The binder covers a mostly helical surface on its target, a winged helix-turn-helix transcriptional regulator from the PVC group. Helices near the target's N-terminus join a later helical stretch to offer a patch of nonpolar side chains, bordered by charged ones.

Target sequence: MSVIQVYKCLCDEQRLRILNLLQEGPLCVCHLMEILEADQVKISKQLRYMKQLGMVESERCAQWMIYRLADGGNPLLVENLKCLQDCAGESLAFAADLRKRREVTARGRLDETLCKSVPEIRAEA

The binder is a 72-residue minibinder that lays two helices across this patch, with helix 1 doing most of the covering.

Starting binder sequence: GLHPESAFLLRMLRKLHDRMMEVLEKEGKMKFPNENVPDALKRTKKQMEDFLKELEKELEERDAAEAAAKNN

Modelled complex:
């Protein structure tokens, strides 16, 4: 993974919002769609790109794909996530994203109407 | 100018840029094992700066378009 590829990945508002959201734990594509108000195709493309760059990891849980931040073995990723965390509290948009995450994941278990949060995945600490 | 959210994004990206340059300067041999490290750092710094400039232009254009749509 080249330095410039990591930098290019971070130079996108939607991808930074995804990273910010995942700092509080794993999310499924459906969570991200609802929080970011984006369609599945766009979110999936972003997540695949970020996974190819080693920024996120994926796991299948039943019929859902769950995404989480990659293991912290890459110093560039670790330092950039720290910087993002330090800055995110100063953004109304990033703060609103985290509030929506808490609302979406607090609605509880998988819902047959929409792809919903899996609380045990988020709450598994 | 820029929307407050866009201005914040650019400030955050500038901090990330600076942090990445610090890491690269300290660990250049690890990140560029088969290259001349000073040359690789200069190339990478220019690429990062060029990308940030392009993103700033895109945000300025987006914010101007949103302002025009809002004031119709």
């Amino acid at each position: 993974m080249s330095v410039i590829q990591v930098y290019k990945c971070l130079c996108d508002e939607q991808r930074l919002r995804i990273l910010n959201l995942l700092q509080e734990g794993p999310l499924c594509v459906c969570h991200l769609m609802e929080i970011l108000e984006a369609d599945q195709v766009k979110i999936s493309k972003q997540l695949r790109y970020m996974k190819q760059l080693g920024m996120v990891e994926s796991e299948r849980c039943a019929q859902w794909m769950i995404y989480r931040l990659a293991d912290g073995g890459n110093p560039l990723l670790v330092e950039n996530l720290k910087c993002l965390q330090d800055c995110a509290g100063e953004s109304l948009a990033f703060a609103a994203d985290l509030r929506k995450r808490r609302e979406v994941t607090a609605r509880g278990r998988l819902d047959e109407t929409l792809c919903k949060s899996v609380p045990e995945i988020r709450a598994e600490a | 100018g820029l929307h407050p959210e866009s201005a914040f994004l650019l400030r955050m990206l500038r901090k990330l840029h600076d942090r990445m340059m610090e890491v690269l300067e300290k660990e250049g041999k690890m990140k560029f094992p088969n290259e001349n490290v000073p040359d690789a750092l200069k190339r990478t710094k220019k690429q990062m700066e060029d990308f940030l400039k392009e993103l700033e232009k895109e945000l300025e254009e987006r914010d101007a378009a949103e302002a025009a749509a809002k004031n119709n």

All structures here are computed, and each outcome is a predicted shift in binding that has not been measured. Every round makes one replacement in the working design, the best binder so far, and is judged against it.

Round 1 makes the replacement L24→D in helix 1, which is expected to hurt badly. The leucine rests against target V3, whereas the aspartate variant cannot be placed on the target with any confidence. A likely reason is the cost of stripping water from a charged group beside a valine that offers nothing in return. L24 stays.

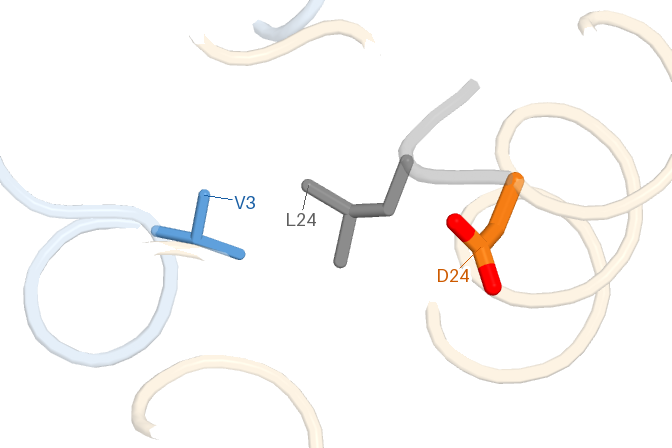
L24→D beside target V3, with the variant laid onto the earlier design's pose, the old side chain in gray, the new in orange and the target residue in blue. The close-ups each come from a single predicted structure, whose polar contacts are dashed; the description keeps to bonds found in a majority of the models.

In round 2, L16→F in helix 1 is expected to help. The binder's leucine meets target N80 and C83. Phenylalanine keeps both and also reaches Y7, L10 and the target's own L16. The larger ring appears to fill nonpolar space between the two parts of the target surface. F16 enters the working design.

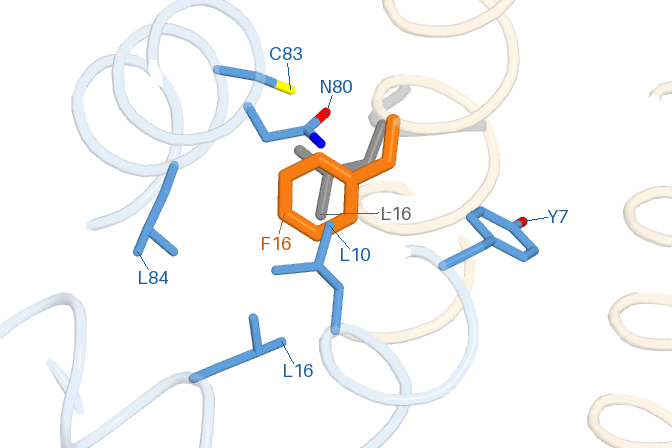
L16→F among target Y7, L10, L16, N80, C83 and L84.

Round 3 brings K31→F, at the end of helix 1, and it is expected to help a great deal. Lysine only grazes target N74 and P75, but phenylalanine settles against M1, P75 and L76, and binder M30 gains contact with P75. A ring probably suits this nonpolar edge better than a flexible, charged chain. F31 is carried forward.

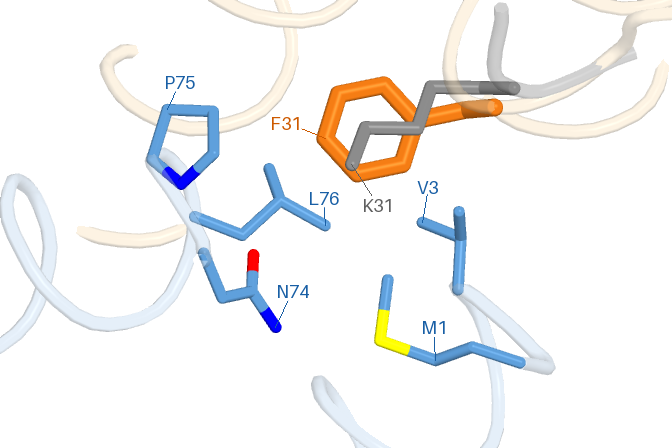
K31→F with target M1, V3, N74, P75 and L76.

F16→H, in round 4, is expected to hurt severely. Histidine forms a hydrogen bond to target N80 and stays against C83, but lets go of Y7, L10, L16 and L84. The new bond apparently cannot repay the cost of putting a smaller, more polar ring in a hydrophobic pocket. The working design keeps F16.

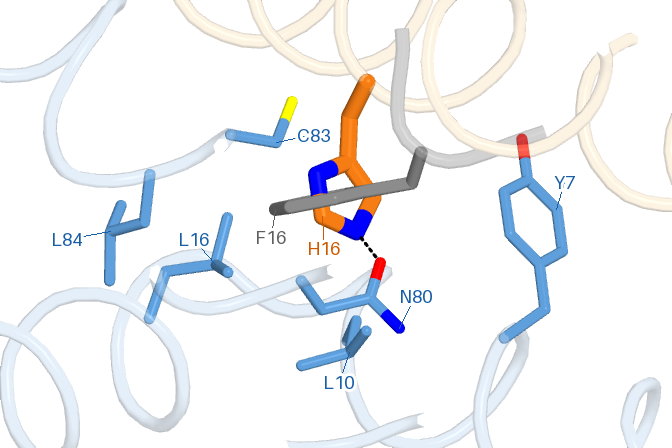
F16→H surrounded by target Y7, L10, L16, N80, C83 and L84.

Round 5 turns to helix 2 with M48→V, which is expected to hurt greatly. Both side chains touch target I4 and Y7, so their partners alone do not explain the size of the effect. Short, branched valine may fill the space less well, and it is generally less comfortable in a helix. M48 is retained.

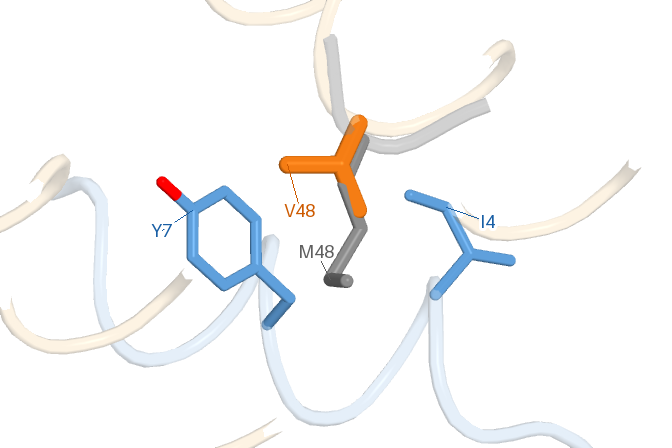
M48→V next to target I4 and Y7.

For F8→L in round 6, early in helix 1, little change is expected. Phenylalanine lies across target C87, E90, S91 and F94, while leucine reaches only E90 and S91. Binder M12 picks up target F94 as it leaves L84, which may partly compensate. With no clear gain, F8 remains.

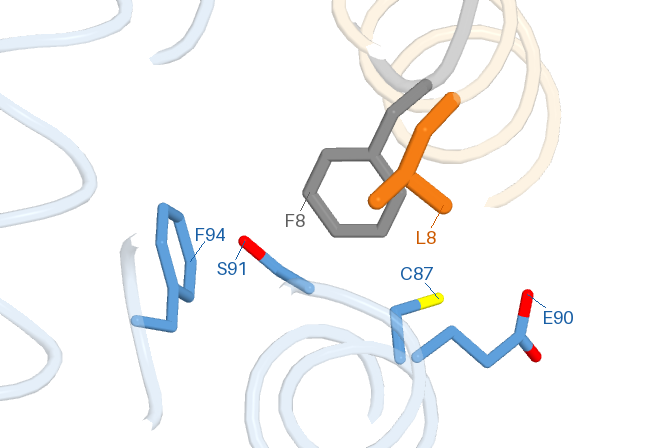
F8→L with target C87, E90, S91 and F94.

At the same position, round 7's F8→Y is expected to hurt. Tyrosine makes a hydrogen bond to the backbone of target C87 and still touches S91, but gives up the packing against C87, E90 and F94. Since leucine also sheds contacts and is tolerated, the trouble may lie in accommodating the polar hydroxyl. F8 again stays.

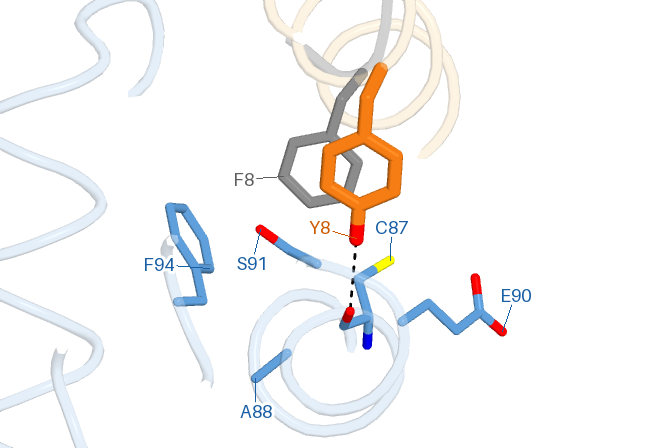
F8→Y near target C87, A88, E90, S91 and F94.

Round 8 reverses a charge near the start of helix 1 with E5→K, and is expected neither to help nor to hurt. Either side chain merely brushes target E13. Lysine could in principle attract that glutamate, but no salt bridge forms. The working design keeps E5.

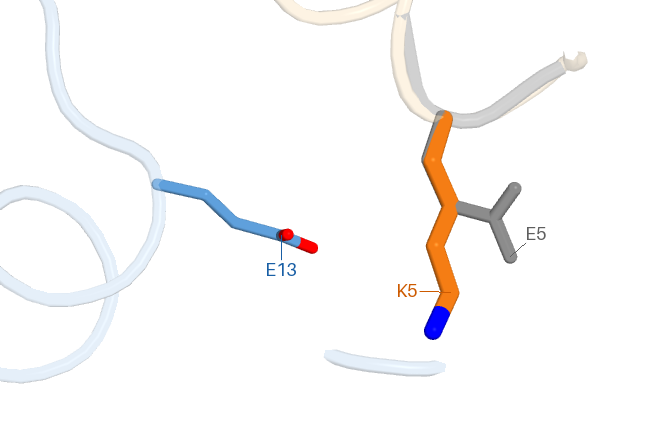
E5→K and target E13.

M30→L, late in helix 1, is expected to make little difference in round 9. Leucine leans on target P75 just as methionine does, suggesting that either nonpolar chain can cover the proline ring. M30 is left in place.

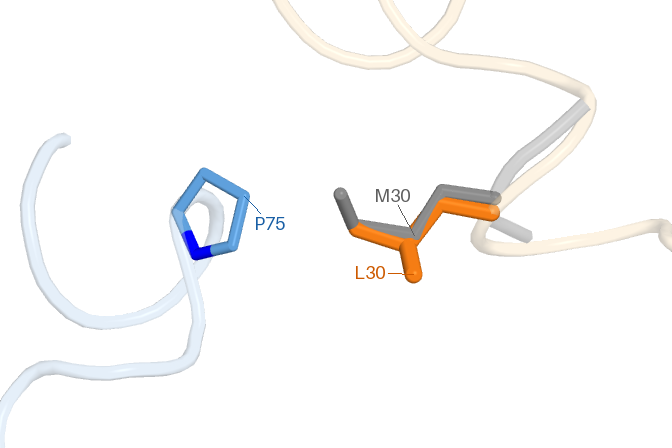
M30→L beside target P75.

In round 10, F31→Y is expected to leave binding about the same. Tyrosine keeps target L76, exchanges M1 and P75 for V3, and hydrogen bonds to N74 and the backbone of L76. Those bonds may only replace ones otherwise made with water, leaving the shared aromatic ring as the useful feature. F31 stays.

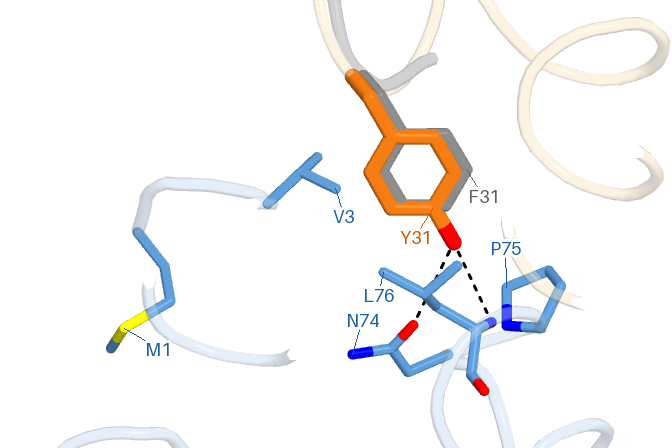
F31→Y among target M1, V3, N74, P75 and L76.

Round 11 tries E5→R, with no appreciable effect expected. Despite its length, arginine has only the same glancing contact with target E13. Similar results for glutamate, lysine and arginine suggest that the sign of the charge matters little here, and E5 remains.

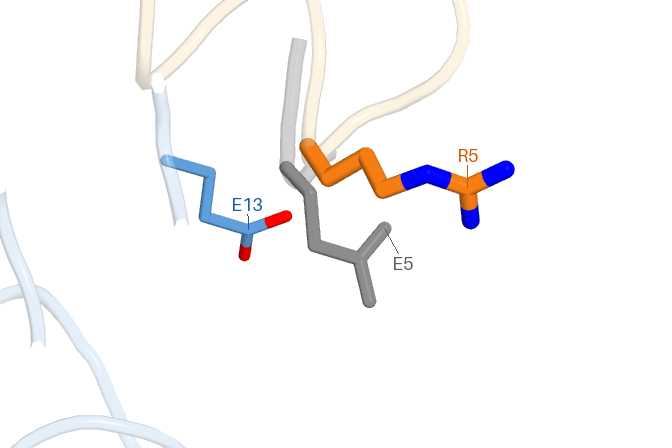
E5→R near target E13.

The replacement in round 12, M12→Y in helix 1, is expected to be roughly neutral. Tyrosine keeps target C83, L84 and C87, adds L16, and hydrogen bonds to both the side chain and backbone of N80. Meanwhile binder F16 loses target L16, and binder K15 loses its salt bridge to target E90. Gains and losses plausibly cancel, and M12 is kept.

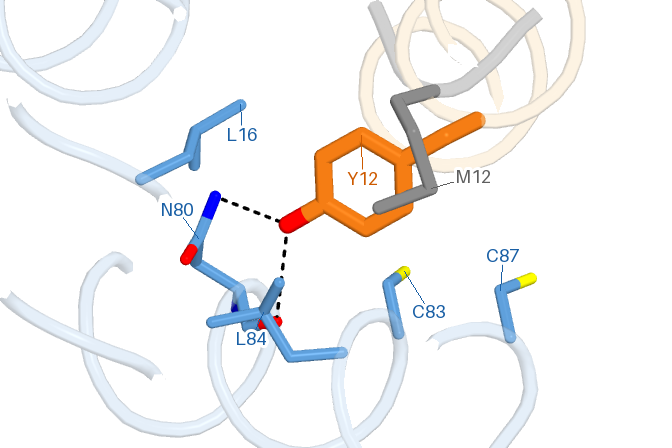
M12→Y with target L16, N80, C83, L84 and C87.

Round 13's F16→V is expected to hurt sharply. Valine still meets target Y7 and C83 but falls short of L10, L16, N80 and L84. Being nonpolar seems insufficient here unless the side chain is also long enough to occupy the pocket. F16 remains in the working design.

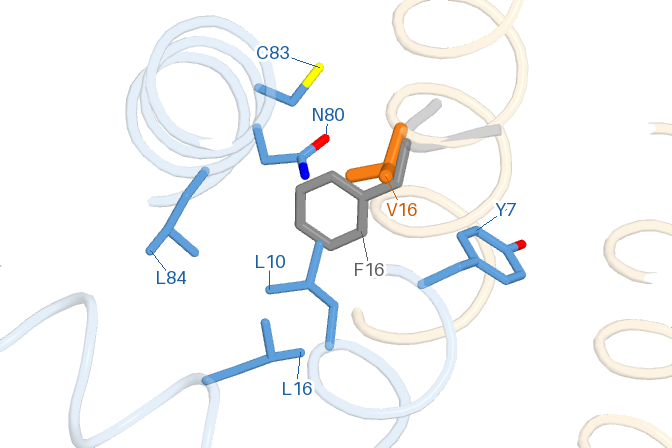
F16→V amid target Y7, L10, L16, N80, C83 and L84.

Round 14 makes H17→W, midway along helix 1, and this is expected to hurt. Both rings lie against target Y7, and the contacts give no clear explanation. Tryptophan finds no new partner, so its extra bulk may simply be awkward to house. H17 is retained.

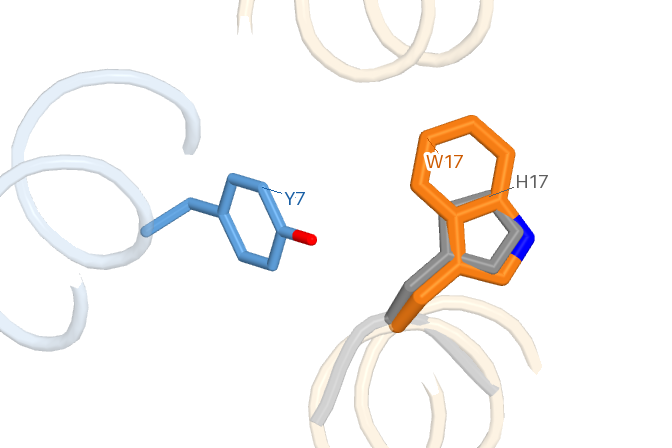
H17→W beside target Y7.

With R19→K in helix 1, round 15 is expected to change little. Arginine forms a salt bridge with target E79, whereas lysine lies along E79 and C83 without one. That particular bridge appears dispensable, at least while a long, positively charged side chain occupies the position. R19 stays.

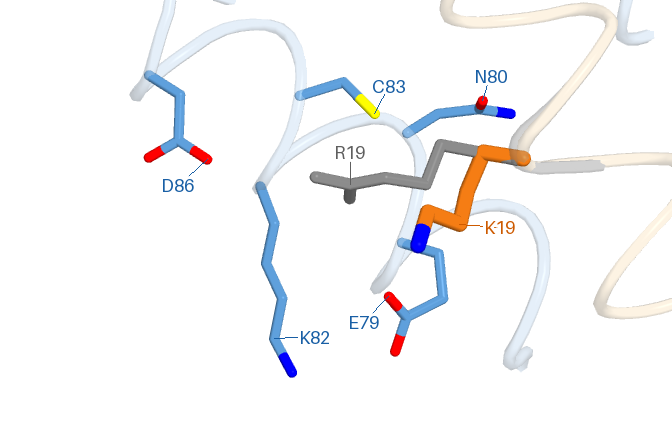
R19→K with target E79, N80, K82, C83 and D86.

No real change is expected from round 16, A64→K, far along helix 2. Neither residue makes lasting contact with the target, so the added charge presumably sits in water. The working design keeps A64.

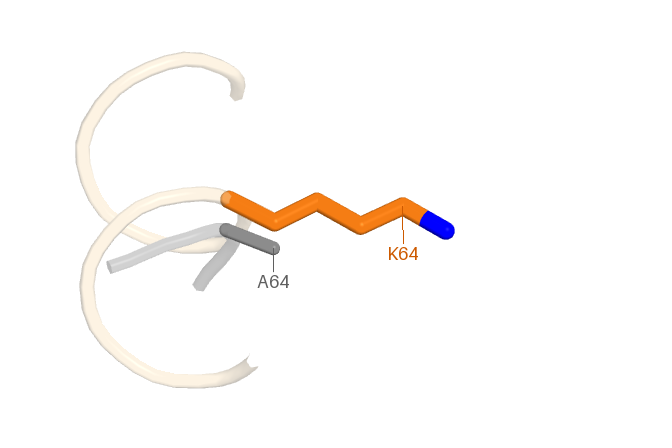
A64→K, with no target residue near enough to be drawn.

In round 17, F51→H in helix 2 is expected to help. Histidine holds on to target Y7 and K8 but releases C11. Other contacts shift too: binder L9 reaches target E13, binder M12 reaches target L16, and binder F16 trades target L16 for C11. A smaller, more polar ring may suit the spot beside target K8 or let helix 1 settle differently, though the contacts do not decide between these readings. H51 joins the working design.

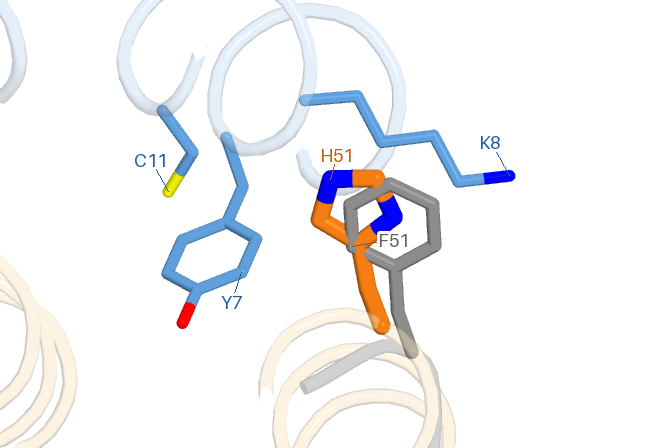
F51→H next to target Y7, K8 and C11.

F16→M, in round 18, is expected to bind about as well as the working design. Methionine keeps target L10, N80 and C83, loses Y7, C11 and E79, and gains L16 and L84. The pocket therefore seems to reward nonpolar reach, which a long, flexible chain can supply as well as a ring. F16 is kept.

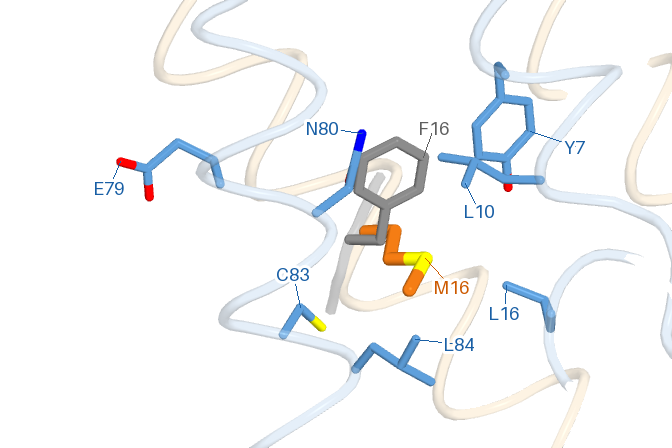
F16→M among target Y7, L10, L16, E79, N80, C83 and L84.

Round 19 makes L13→A in helix 1, a replacement expected to help. Leucine's contact with target C11 gives way to a hydrogen bond from the alanine backbone to target Y7. Binder F16 regains target L16 while leaving C11 and E79, and binder M20 gains target V6 and N80. Small, helix-friendly alanine may allow its neighbors to seat more closely. A13 is adopted.

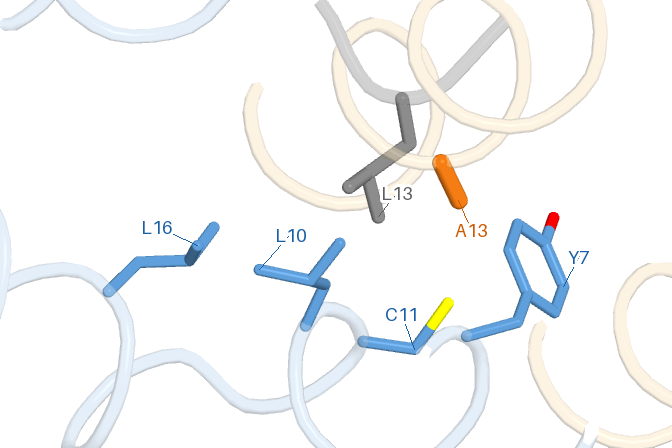
L13→A with target Y7, L10, C11 and L16.

The best design overall combines L13→A, L16→F, K31→F and F51→H. It is predicted to bind far better than the starting design, and its interface is modelled with confidence.

Final binder sequence: GLHPESAFLLRMARKFHDRMMEVLEKEGKMFFPNENVPDALKRTKKQMEDHLKELEKELEERDAAEAAAKNN

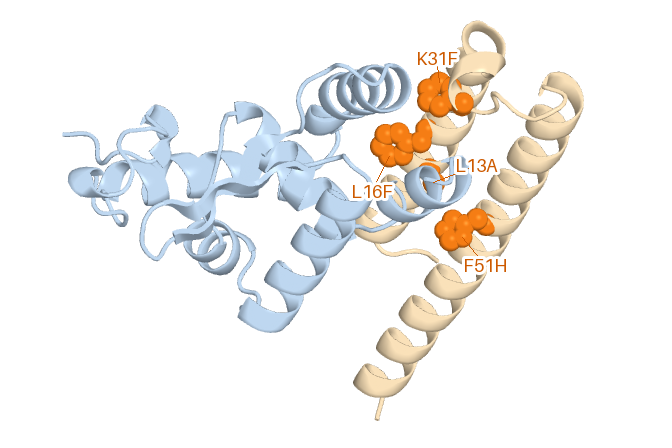
The whole final complex, with the target in pale blue, the binder in pale orange and the side chains that differ from the start as orange spheres.

For this target, the predictions favor well-fitted nonpolar side chains at a few binder positions. Position 16 needs the reach of phenylalanine or methionine to fill the pocket around target L10, L16, N80 and C83. Position 31 does well with phenylalanine or tyrosine against target L76. Leucine at 24 covers target V3 and methionine at 48 covers target I4 and Y7, though each is compared with only one alternative. Close to target Y7, larger is not always better: alanine is preferred to leucine at binder position 13, histidine to tryptophan at 17, and histidine to phenylalanine at 51. Position 8 accepts phenylalanine or leucine, and the replacements tried at 5, 12, 19, 30 and 64 matter little.

The predictions argue against aspartate at binder position 24, lysine at 31, valine at 16 or 48, and a more polar ring at 8 or 16, where a new hydrogen bond comes at the expense of nonpolar packing.